# A nanobody against a helix and its neighboring loops on arsenate reductase

An arginine stands out near the end of a helix in this alphaproteobacterial arsenate reductase, its long, charged side chain set among glycine, leucine and alanine. This patch is the site for our nanobody. All structures and binding effects described here come from computation, not measurement.

Target sequence: MQNTDVIIYHNPRCATSRNVVGLVRAMGYEPHIIEYLKTPPTPEMLLWLANRANVSIREFLRTKEPAYKKQGLDDETLPDDVIASKMHDYPELINRPIVVCPKGVQLCRPAEKVTNLLILPEE

Starting nanobody: QVQLQESGGGLVQPGGSLRLSCAASGFTISNYWTNWVRQAPGEGREWVSSINPGGDSTYYADSVKGRFTIARDNVKNTLYLLMDSLKSDDTAVYYCARVEPGYSGGPATARSWGQGTQVTVSS

Computed backbone of the complex, before any changes:
């Protein structure tokens, strides 16, 4: 019985993101890949991911991107829905990989964090 | 035909060391993600360590981090697990595995596996 769905918000140019895909496959799962740069998650999905991960949405920001300062995200007083909207409009701001499974949601940096979300299937 | 053959297990005292070997034939080991997985009596299979095809990224379960080292000899087409500071909790059958591309949610048996090698750590 195959009961675990794994979704990975992925950037193929990112070594950590590629390694998480490899680890998930090594653990016996075939992930559903979302290339978030091509198909950006909606602001509502980004808020849901952060809530499910039990973190501030700011934990999913790439603060080294030029868009971070250009879009005013260094203002710590911004509400989360504004931050999520900016991340949708400028998906390079989304840190990666974000892994979703029934157990939870996690930004898997470093890649080993994904092993805490998954168990090796017995069947 | 793809074959993996584990060796190097044995009986060892706590604090001891072992080197496990996994001789691969029928494929080039450096073209695949390869793993060590273990199964203790009465337990499910536990992921231990992985190495990516390039050999530049290695990953470890928290339970073995700092004590075990995955290594590979591409000339001999052989995967290794160097185990130091062994504990009784490390007692298990150890398997090496090649990750099958495109497989999702299957049991560990869906990967190419060796027969296993027994490691017993007892005082």
């Amino acid at each position: 019985m195959q009961n675990t769905d794994v979704i990975i918000y992925h950037n193929p140019r990112c070594a950590t993101s590629r390694n998480v895909v490899g680890l998930v496959r090594a653990m016996g799962y075939e992930p559903h890949i979302i290339e978030y740069l091509k198909t950006p998650p909606t602001p509502e999905m980004l808020l849901w991911l952060a809530n499910r991960a039990n973190v501030s949405i700011r934990e999913f920001l790439r603060t080294k991107e030029p868009a971070y300062k250009k879009q005013g995200l260094d203002d710590e007083t911004l509400p989360d829905d504004v931050i999520a909207s900016k991340m949708h409009d400028y998906p390079e701001l989304i840190n990666r990989p974000i892994v979703v499974c029934p157990k939870g949601v996690q930004l898997c940096r470093p890649a080993e964090k994904v092993t805490n979300l998954l168990i090796l299937p017995e069947e | 035909q793809v074959q993996l053959q584990e060796s190097g297990g044995g009986l060892v005292q706590p604090g001891g060391s072992l080197r496990l070997s996994c001789a691969a034939s029928g494929f080039t080991i450096s073209n695949y993600w390869t793993n060590w997985v273990r199964q203790a009596p009465g337990e499910g299979r536990e992921w231990v360590s992985s190495i990516n095809p390039g050999g530049d990224s290695t990953y470890y379960a928290d339970s073995v981090k700092g004590r075990f080292t995955i290594a590979r000899d591409n000339v001999k087409n052989t995967l290794y697990l160097l185990m130091d500071s062994l504990k009784s909790d490390d007692t298990a059958v150890y398997y090496c595995a090649r990750v099958e591309p495109g497989y999702s949610g299957g049991p560990a048996t869906a990967r190419s596996w060796g027969q296993g090698t027994q490691v017993t750590v007892s005082s």

Residues are numbered sequentially along each chain, without an antibody scheme. Initially, binder Val99 in CDR3 rests against that arginine, target Arg25, and the adjacent Ala26. In CDR1, Trp33 covers target Asn19, Gly22 and Leu23, while Asn35 hydrogen-bonds to the target's Ala26 backbone. In CDR2, Ser57 and Tyr59 hydrogen-bond to target Asn19, and the tyrosine also lies against target Leu23, Ala111 and Glu112. Framework Trp47 meets target Leu23 and Thr115.

Each round mutates the reference, meaning the best design so far, and is judged against it.

## CDR1 and the CDR3 loop

In round 1, N35Y/S104R/G105T is predicted to destabilize the complex severely. Binder Ser104 and Gly105 have no stable contacts to lose, whereas Asn35 bonds to the target backbone. A tyrosine may not fit in its place, but the variant cannot be positioned reliably, and no single mutation can be blamed.

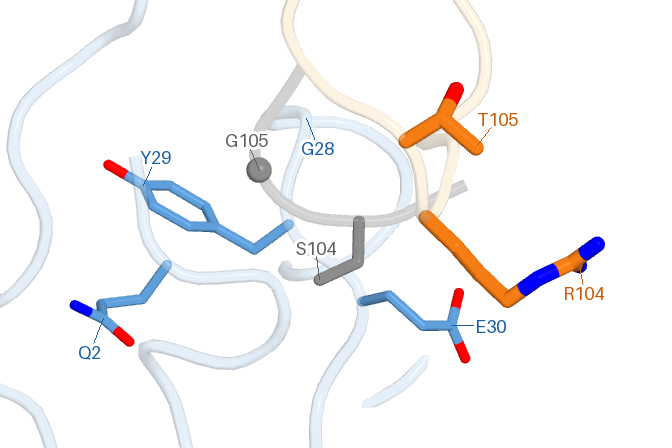
S104R/G105T, with old side chains in gray, new ones in orange, and target Gln2, Gly28, Tyr29 and Glu30 in blue. Each close-up shows one of several predicted models, with close polar atoms joined by dashes; the text goes by what most predictions agree on, which may be fewer bonds.

Round 2 brings A108Y, which is expected to enhance affinity and becomes the reference. Neither alanine nor tyrosine at this CDR3 position touches the target consistently, and binder Tyr59 loses its packing against target Asn19. The contacts do not explain the gain.

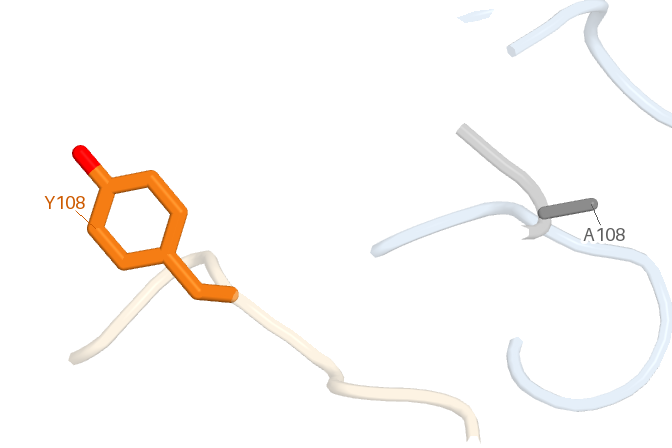
A108Y, with the old binder superimposed on the new pose.

I29L/P101L/P107Y, in round 3, is predicted to destabilize the complex. Binder Leu101 reaches target Arg25, as the proline did not, while positions 29 and 107 stay disengaged. However, binder Asn35 loses its bond to target Ala26, and framework Arg45 no longer leans on target Glu123. These losses may outweigh the added packing.

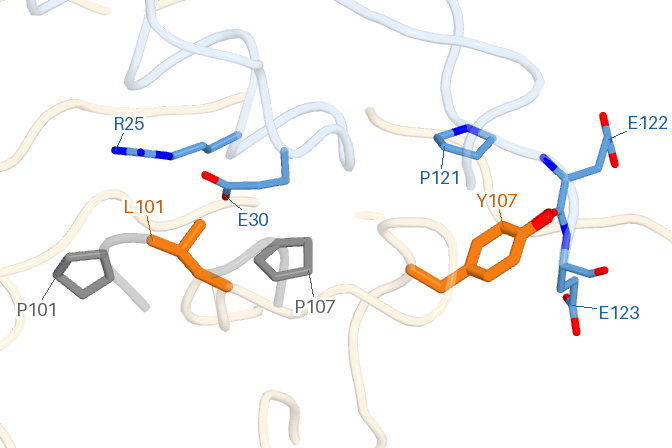
P101L/P107Y with target Arg25, Glu30 and Pro121 to Glu123, the old binder overlaid on the new pose.

## The face of the target helix

Round 4 tests V99F, and affinity is expected to fall. Where valine touches target Arg25 and Ala26, phenylalanine leaves the arginine and spreads over Ala26, Met27, Gly28 and Leu120. Binder Trp33 trades target Asn19 for Ala26, and binder Tyr59 trades target Ala111 for Asn19. The ring touches more residues but seems to shift how the nanobody sits on the helix.

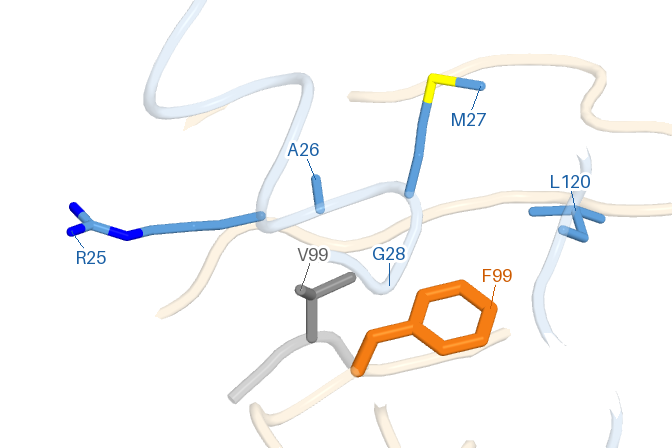
V99F with target Arg25 to Gly28 and Leu120, the old binder overlaid on the new pose.

For S50K/N52L/V99Q in round 5, the prediction is a greatly destabilized complex. In the reference, binder Ser50 grazes target Leu23 and Ala26, binder Asn52 grazes target Asn19, and Val99 supplies nonpolar packing. The variant has no trustworthy binding geometry. Crowding lysine and glutamine against a largely nonpolar patch could be costly, though the three effects cannot be separated.

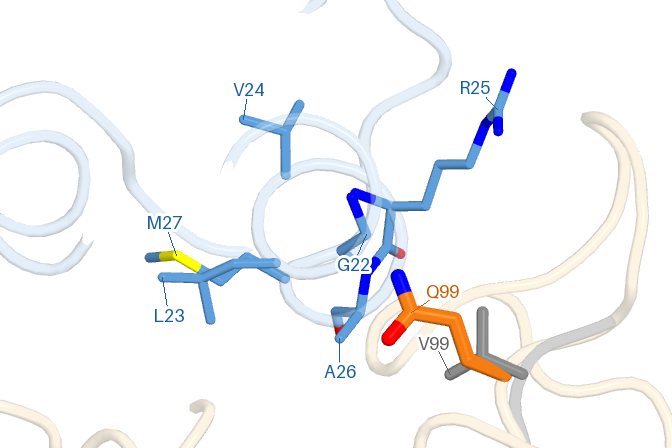
V99Q with target Gly22 to Met27, the variant superimposed on the earlier design's pose.

Round 6, W33Y/G106R/T109F, is expected to reduce affinity sharply. Of the three original binder residues, only Trp33 holds the target, at Asn19, Gly22 and Leu23. Glycine leaves a flat spot on a helix that plausibly suits a broad indole. The variant's placement is too uncertain to read, however, and either CDR3 mutation could contribute.

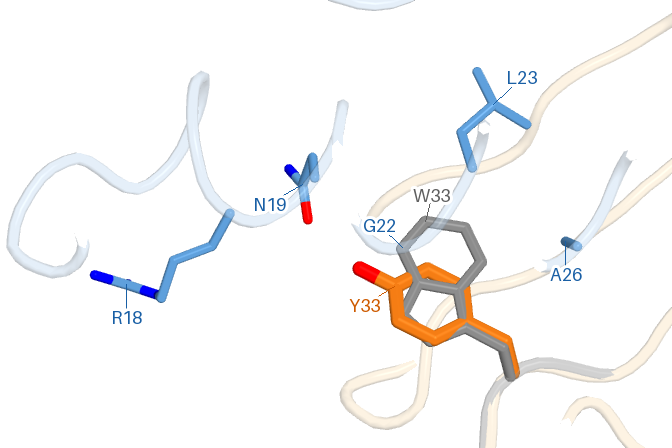
W33Y with target Arg18, Asn19, Gly22, Leu23 and Ala26, the variant superimposed on the earlier design's pose.

In round 7, W33L/G102E/P107Y is predicted to destabilize the complex strongly, again leaving no dependable pose. Leucine removes the flat ring at binder position 33, and glutamate replaces a glycine that skims target Arg25 and Glu30, where it could meet either charge. Both rounds that replace Trp33 fare badly, which suggests that it matters, although neither isolates it.

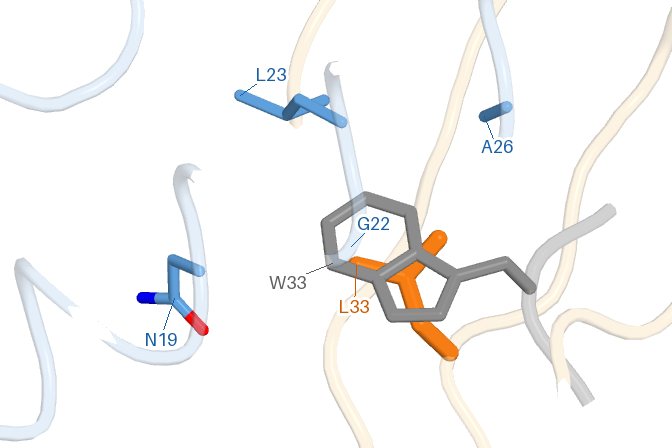
W33L with target Asn19, Gly22, Leu23 and Ala26.

## Where CDR2 meets the target

Y59M, in round 8, is predicted to stabilize the complex and joins A108Y in the reference. Methionine keeps the tyrosine's contacts with target Leu23 and Glu112 but gives up Ala111. The broader change is in CDR3: Pro107 forms a backbone-to-backbone hydrogen bond with target Glu30, Tyr108 settles against target Tyr29, and Thr109 bonds to the backbone of target Arg25.

In exchange, binder Trp33 leaves target Leu23, and binder Asn35 loses its bond to target Ala26. The slimmer, flexible methionine may let the nanobody reseat so that CDR3 engages the loop beyond the helix.

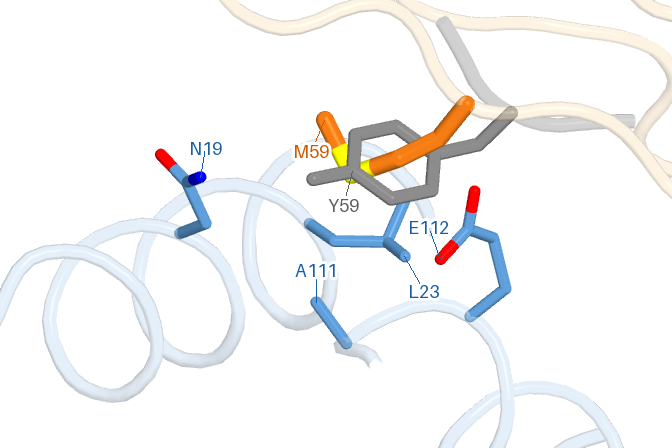
Y59M with target Asn19, Leu23, Ala111 and Glu112.

Round 9 follows with M59V, which is expected to reduce affinity drastically. Methionine spans target Leu23 and Glu112, whereas the valine variant finds no convincing placement. Since tyrosine and methionine both support a modelled complex, the position probably needs a reach that short, branched valine lacks.

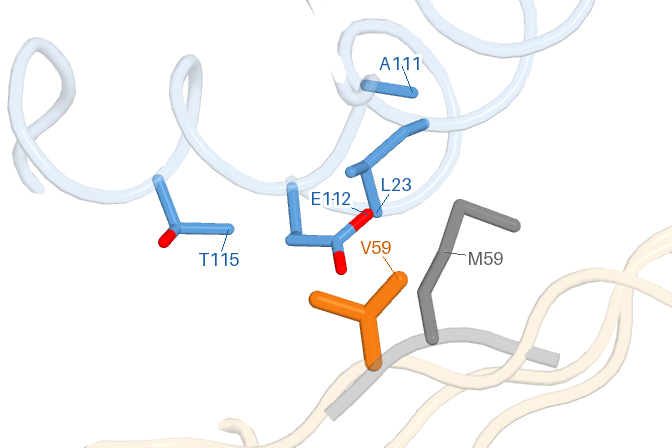
M59V with target Leu23, Ala111, Glu112 and Thr115.

## CDR3 and the loop beyond the helix

In round 10, Y103R leaves predicted affinity essentially unchanged and is not kept. Binder Tyr103 lies against target Glu30, while the arginine finds no lasting partner despite its complementary charge. The tyrosine's contact appears dispensable.

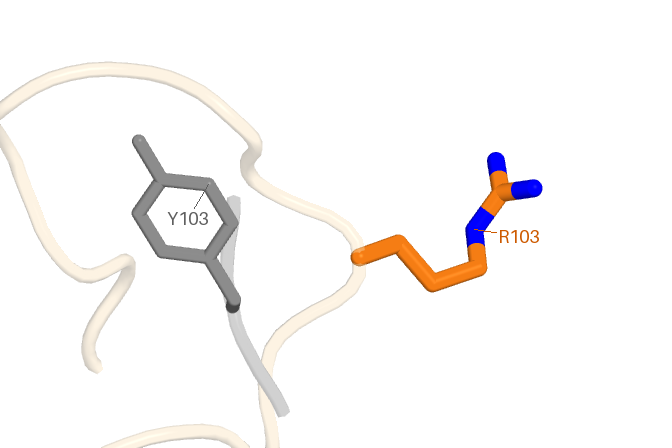
Y103R, with the old binder superimposed on the new pose.

Round 11 combines G102P/Y103R/T109A, which is predicted to stabilize the complex, and all three carry forward. Binder Pro102 rests on target Arg25, which glycine only brushed, and Arg103 again gives up the contact with target Glu30. Binder Ala109 loses threonine's hydrogen bond to target Arg25 and swaps packing on Glu30 for Tyr29. It stays against target Arg25 and Gly28 and keeps the backbone pairing with Gly28.

Proline may stiffen the loop, and alanine may fit more snugly. Because Y103R alone is neutral, those two are the likelier sources of the gain, but neither is tested separately.

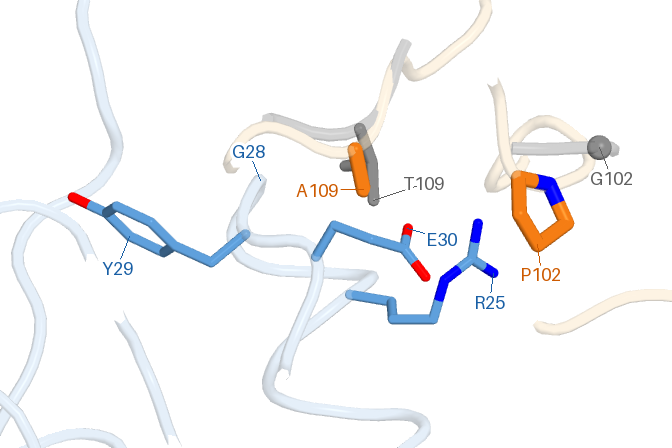
G102P/T109A with target Arg25, Gly28, Tyr29 and Glu30.

With A109R in round 12, a large reduction in affinity is expected. The backbone bond to target Gly28 survives, and the arginine adds a salt bridge to target Glu30, but it also brings positive charge close to target Arg25. Binder Glu100 loses its backbone hydrogen bond to Arg25, Pro102 loses its packing there, and binder Tyr108 leaves target Thr4. Repulsion and bulk together probably cost more than the salt bridge returns.

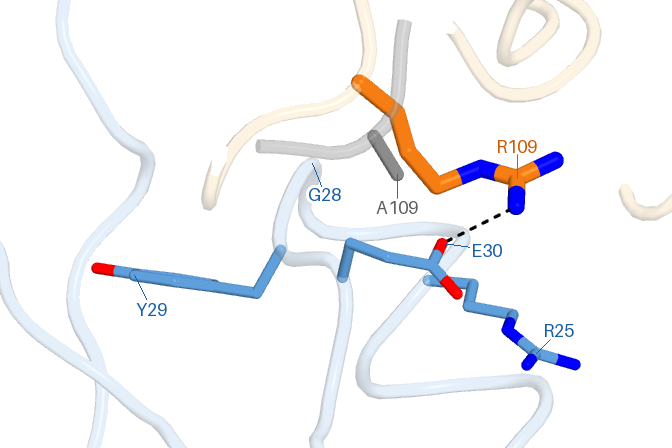
A109R with target Arg25, Gly28, Tyr29 and Glu30.

G106A, in round 13, is predicted neither to stabilize nor to destabilize the complex appreciably. Both residues merely skim target Glu30, and although binder Ala109 gains a contact with that glutamate, the extra methyl seems to matter little. The reference keeps glycine.

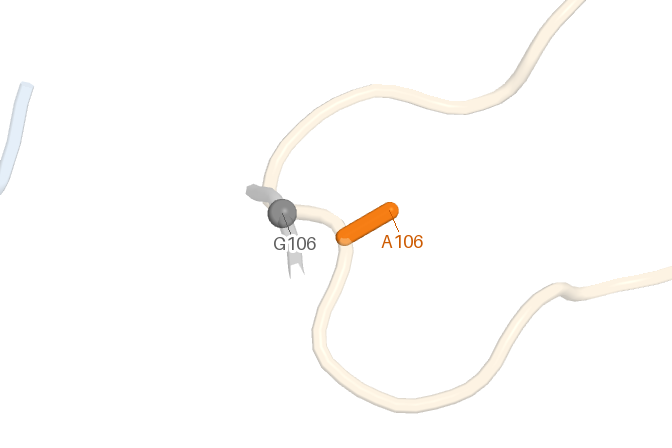
G106A in the binder.

Round 14 makes A110S, with no real change expected in affinity. Neither side chain engages the target, so the added hydroxyl presumably has nothing to offer across the interface. Alanine stays.

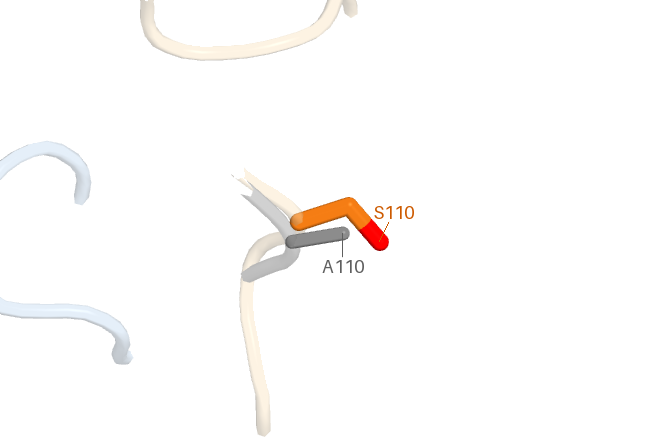
A110S in the binder.

## The flanks of the interface

In round 15, T58K is expected to reduce affinity. This CDR2 position makes only glancing contact with target Glu112 as either threonine or lysine, and no salt bridge forms. The contacts leave the loss unexplained.

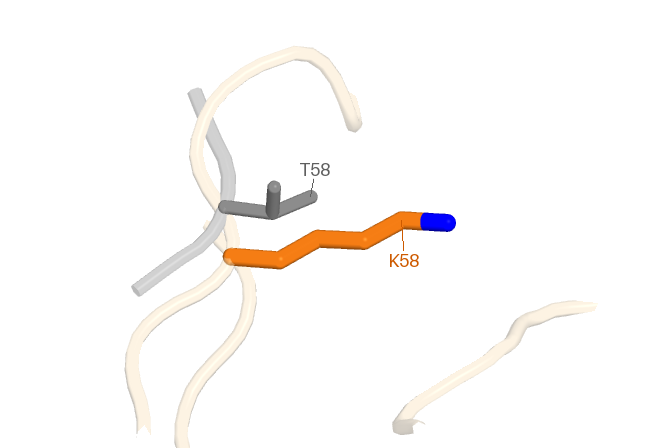
T58K in the binder.

Round 16 introduces R111F, predicted to destabilize the complex substantially. Binder Arg111 hydrogen-bonds to the backbone of target Ala26, lies against Gly28 and forms a salt bridge with Glu123. Phenylalanine covers target Ala26, Met27 and Gly28 but can make neither polar interaction. Binder Glu100 also loses its bond to target Arg25, while binder Trp47 gains contact with target Leu120. Nonpolar packing appears to be a poor substitute for the guanidinium group here.

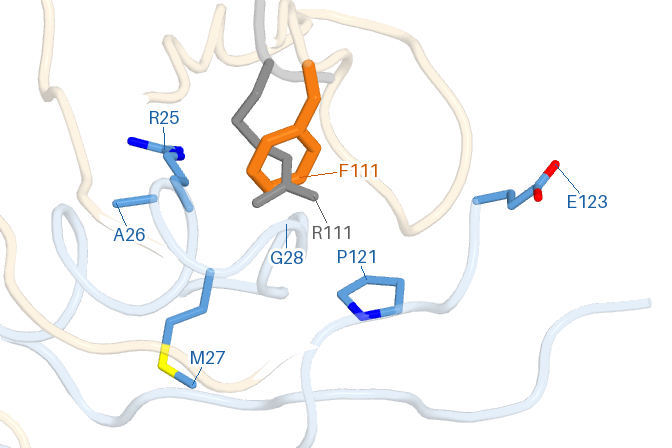
R111F with target Arg25 to Gly28, Pro121 and Glu123.

Y108L, in round 17, is expected to reduce affinity greatly. In this reference, binder Tyr108 touches target Thr4, Tyr29 and Pro121, bridging three separate stretches of the chain. Leucine keeps only Tyr29, probably because it lacks the ring's length and breadth. A position with no consistent contact in round 2 has thus become an important part of the modelled interface.

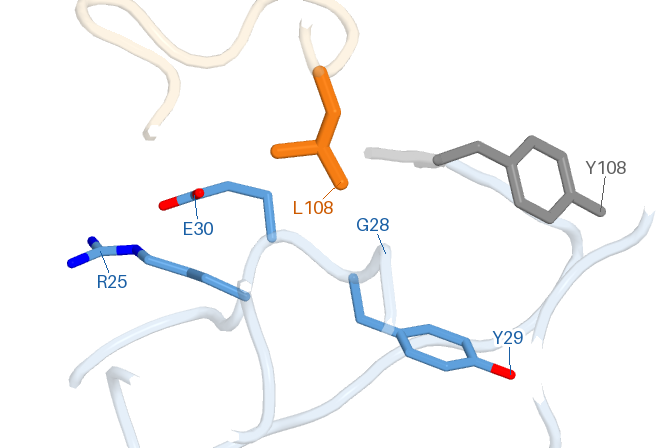
Y108L with target Arg25, Gly28, Tyr29 and Glu30, the old binder overlaid on the new pose.

## The interface as a whole

The best design is the reference from round 11. It carries Y59M/G102P/Y103R/A108Y/T109A and is predicted to form a far more stable complex than the starting nanobody, with a confidently modelled interface.

Final nanobody: QVQLQESGGGLVQPGGSLRLSCAASGFTISNYWTNWVRQAPGEGREWVSSINPGGDSTMYADSVKGRFTIARDNVKNTLYLLMDSLKSDDTAVYYCARVEPPRSGGPYAARSWGQGTQVTVSS

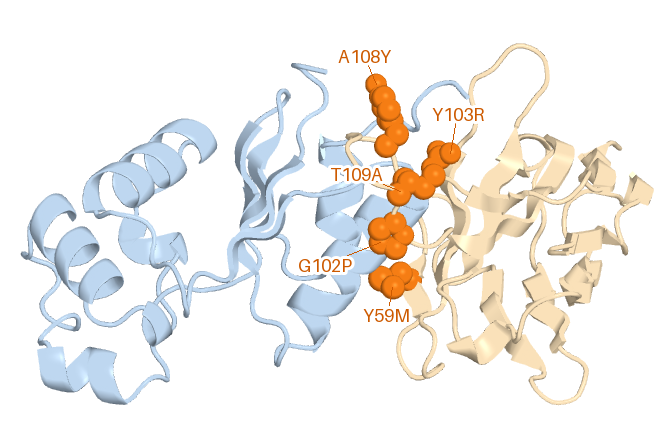
The final complex, with the target in pale blue, the binder in pale orange and side chains that differ from the start as orange spheres.

The predictions favor a binder that covers the target helix and runs CDR3 along the following loop, pairing backbones with target Gly28 and Glu30. On the helix, they favor compact Val99 against target Arg25 and Ala26, long and flexible Met59 between target Asn19 and Glu112, and probably the broad ring of Trp33 over target Gly22. In the rest of CDR3, the preferred arrangement has Pro102 and a small Ala109 beside target Arg25, aromatic Tyr108 across target Thr4, Tyr29 and Pro121, and Arg111 linking the target's Ala26 backbone to Glu123. Framework Val37, Arg45, Trp47 and Trp113 add contacts, including another salt bridge from Arg45 to target Glu123, though no round tests them.

The changes to avoid, by these predictions, are a bulky ring at binder position 99, a short branched residue at 59, lysine at 58, a large positive side chain at 109, and nonpolar replacements that remove the ring at 108 or the charge at 111. Extra contacts alone do not raise predicted affinity on this target, particularly when they displace those already made with its Arg25.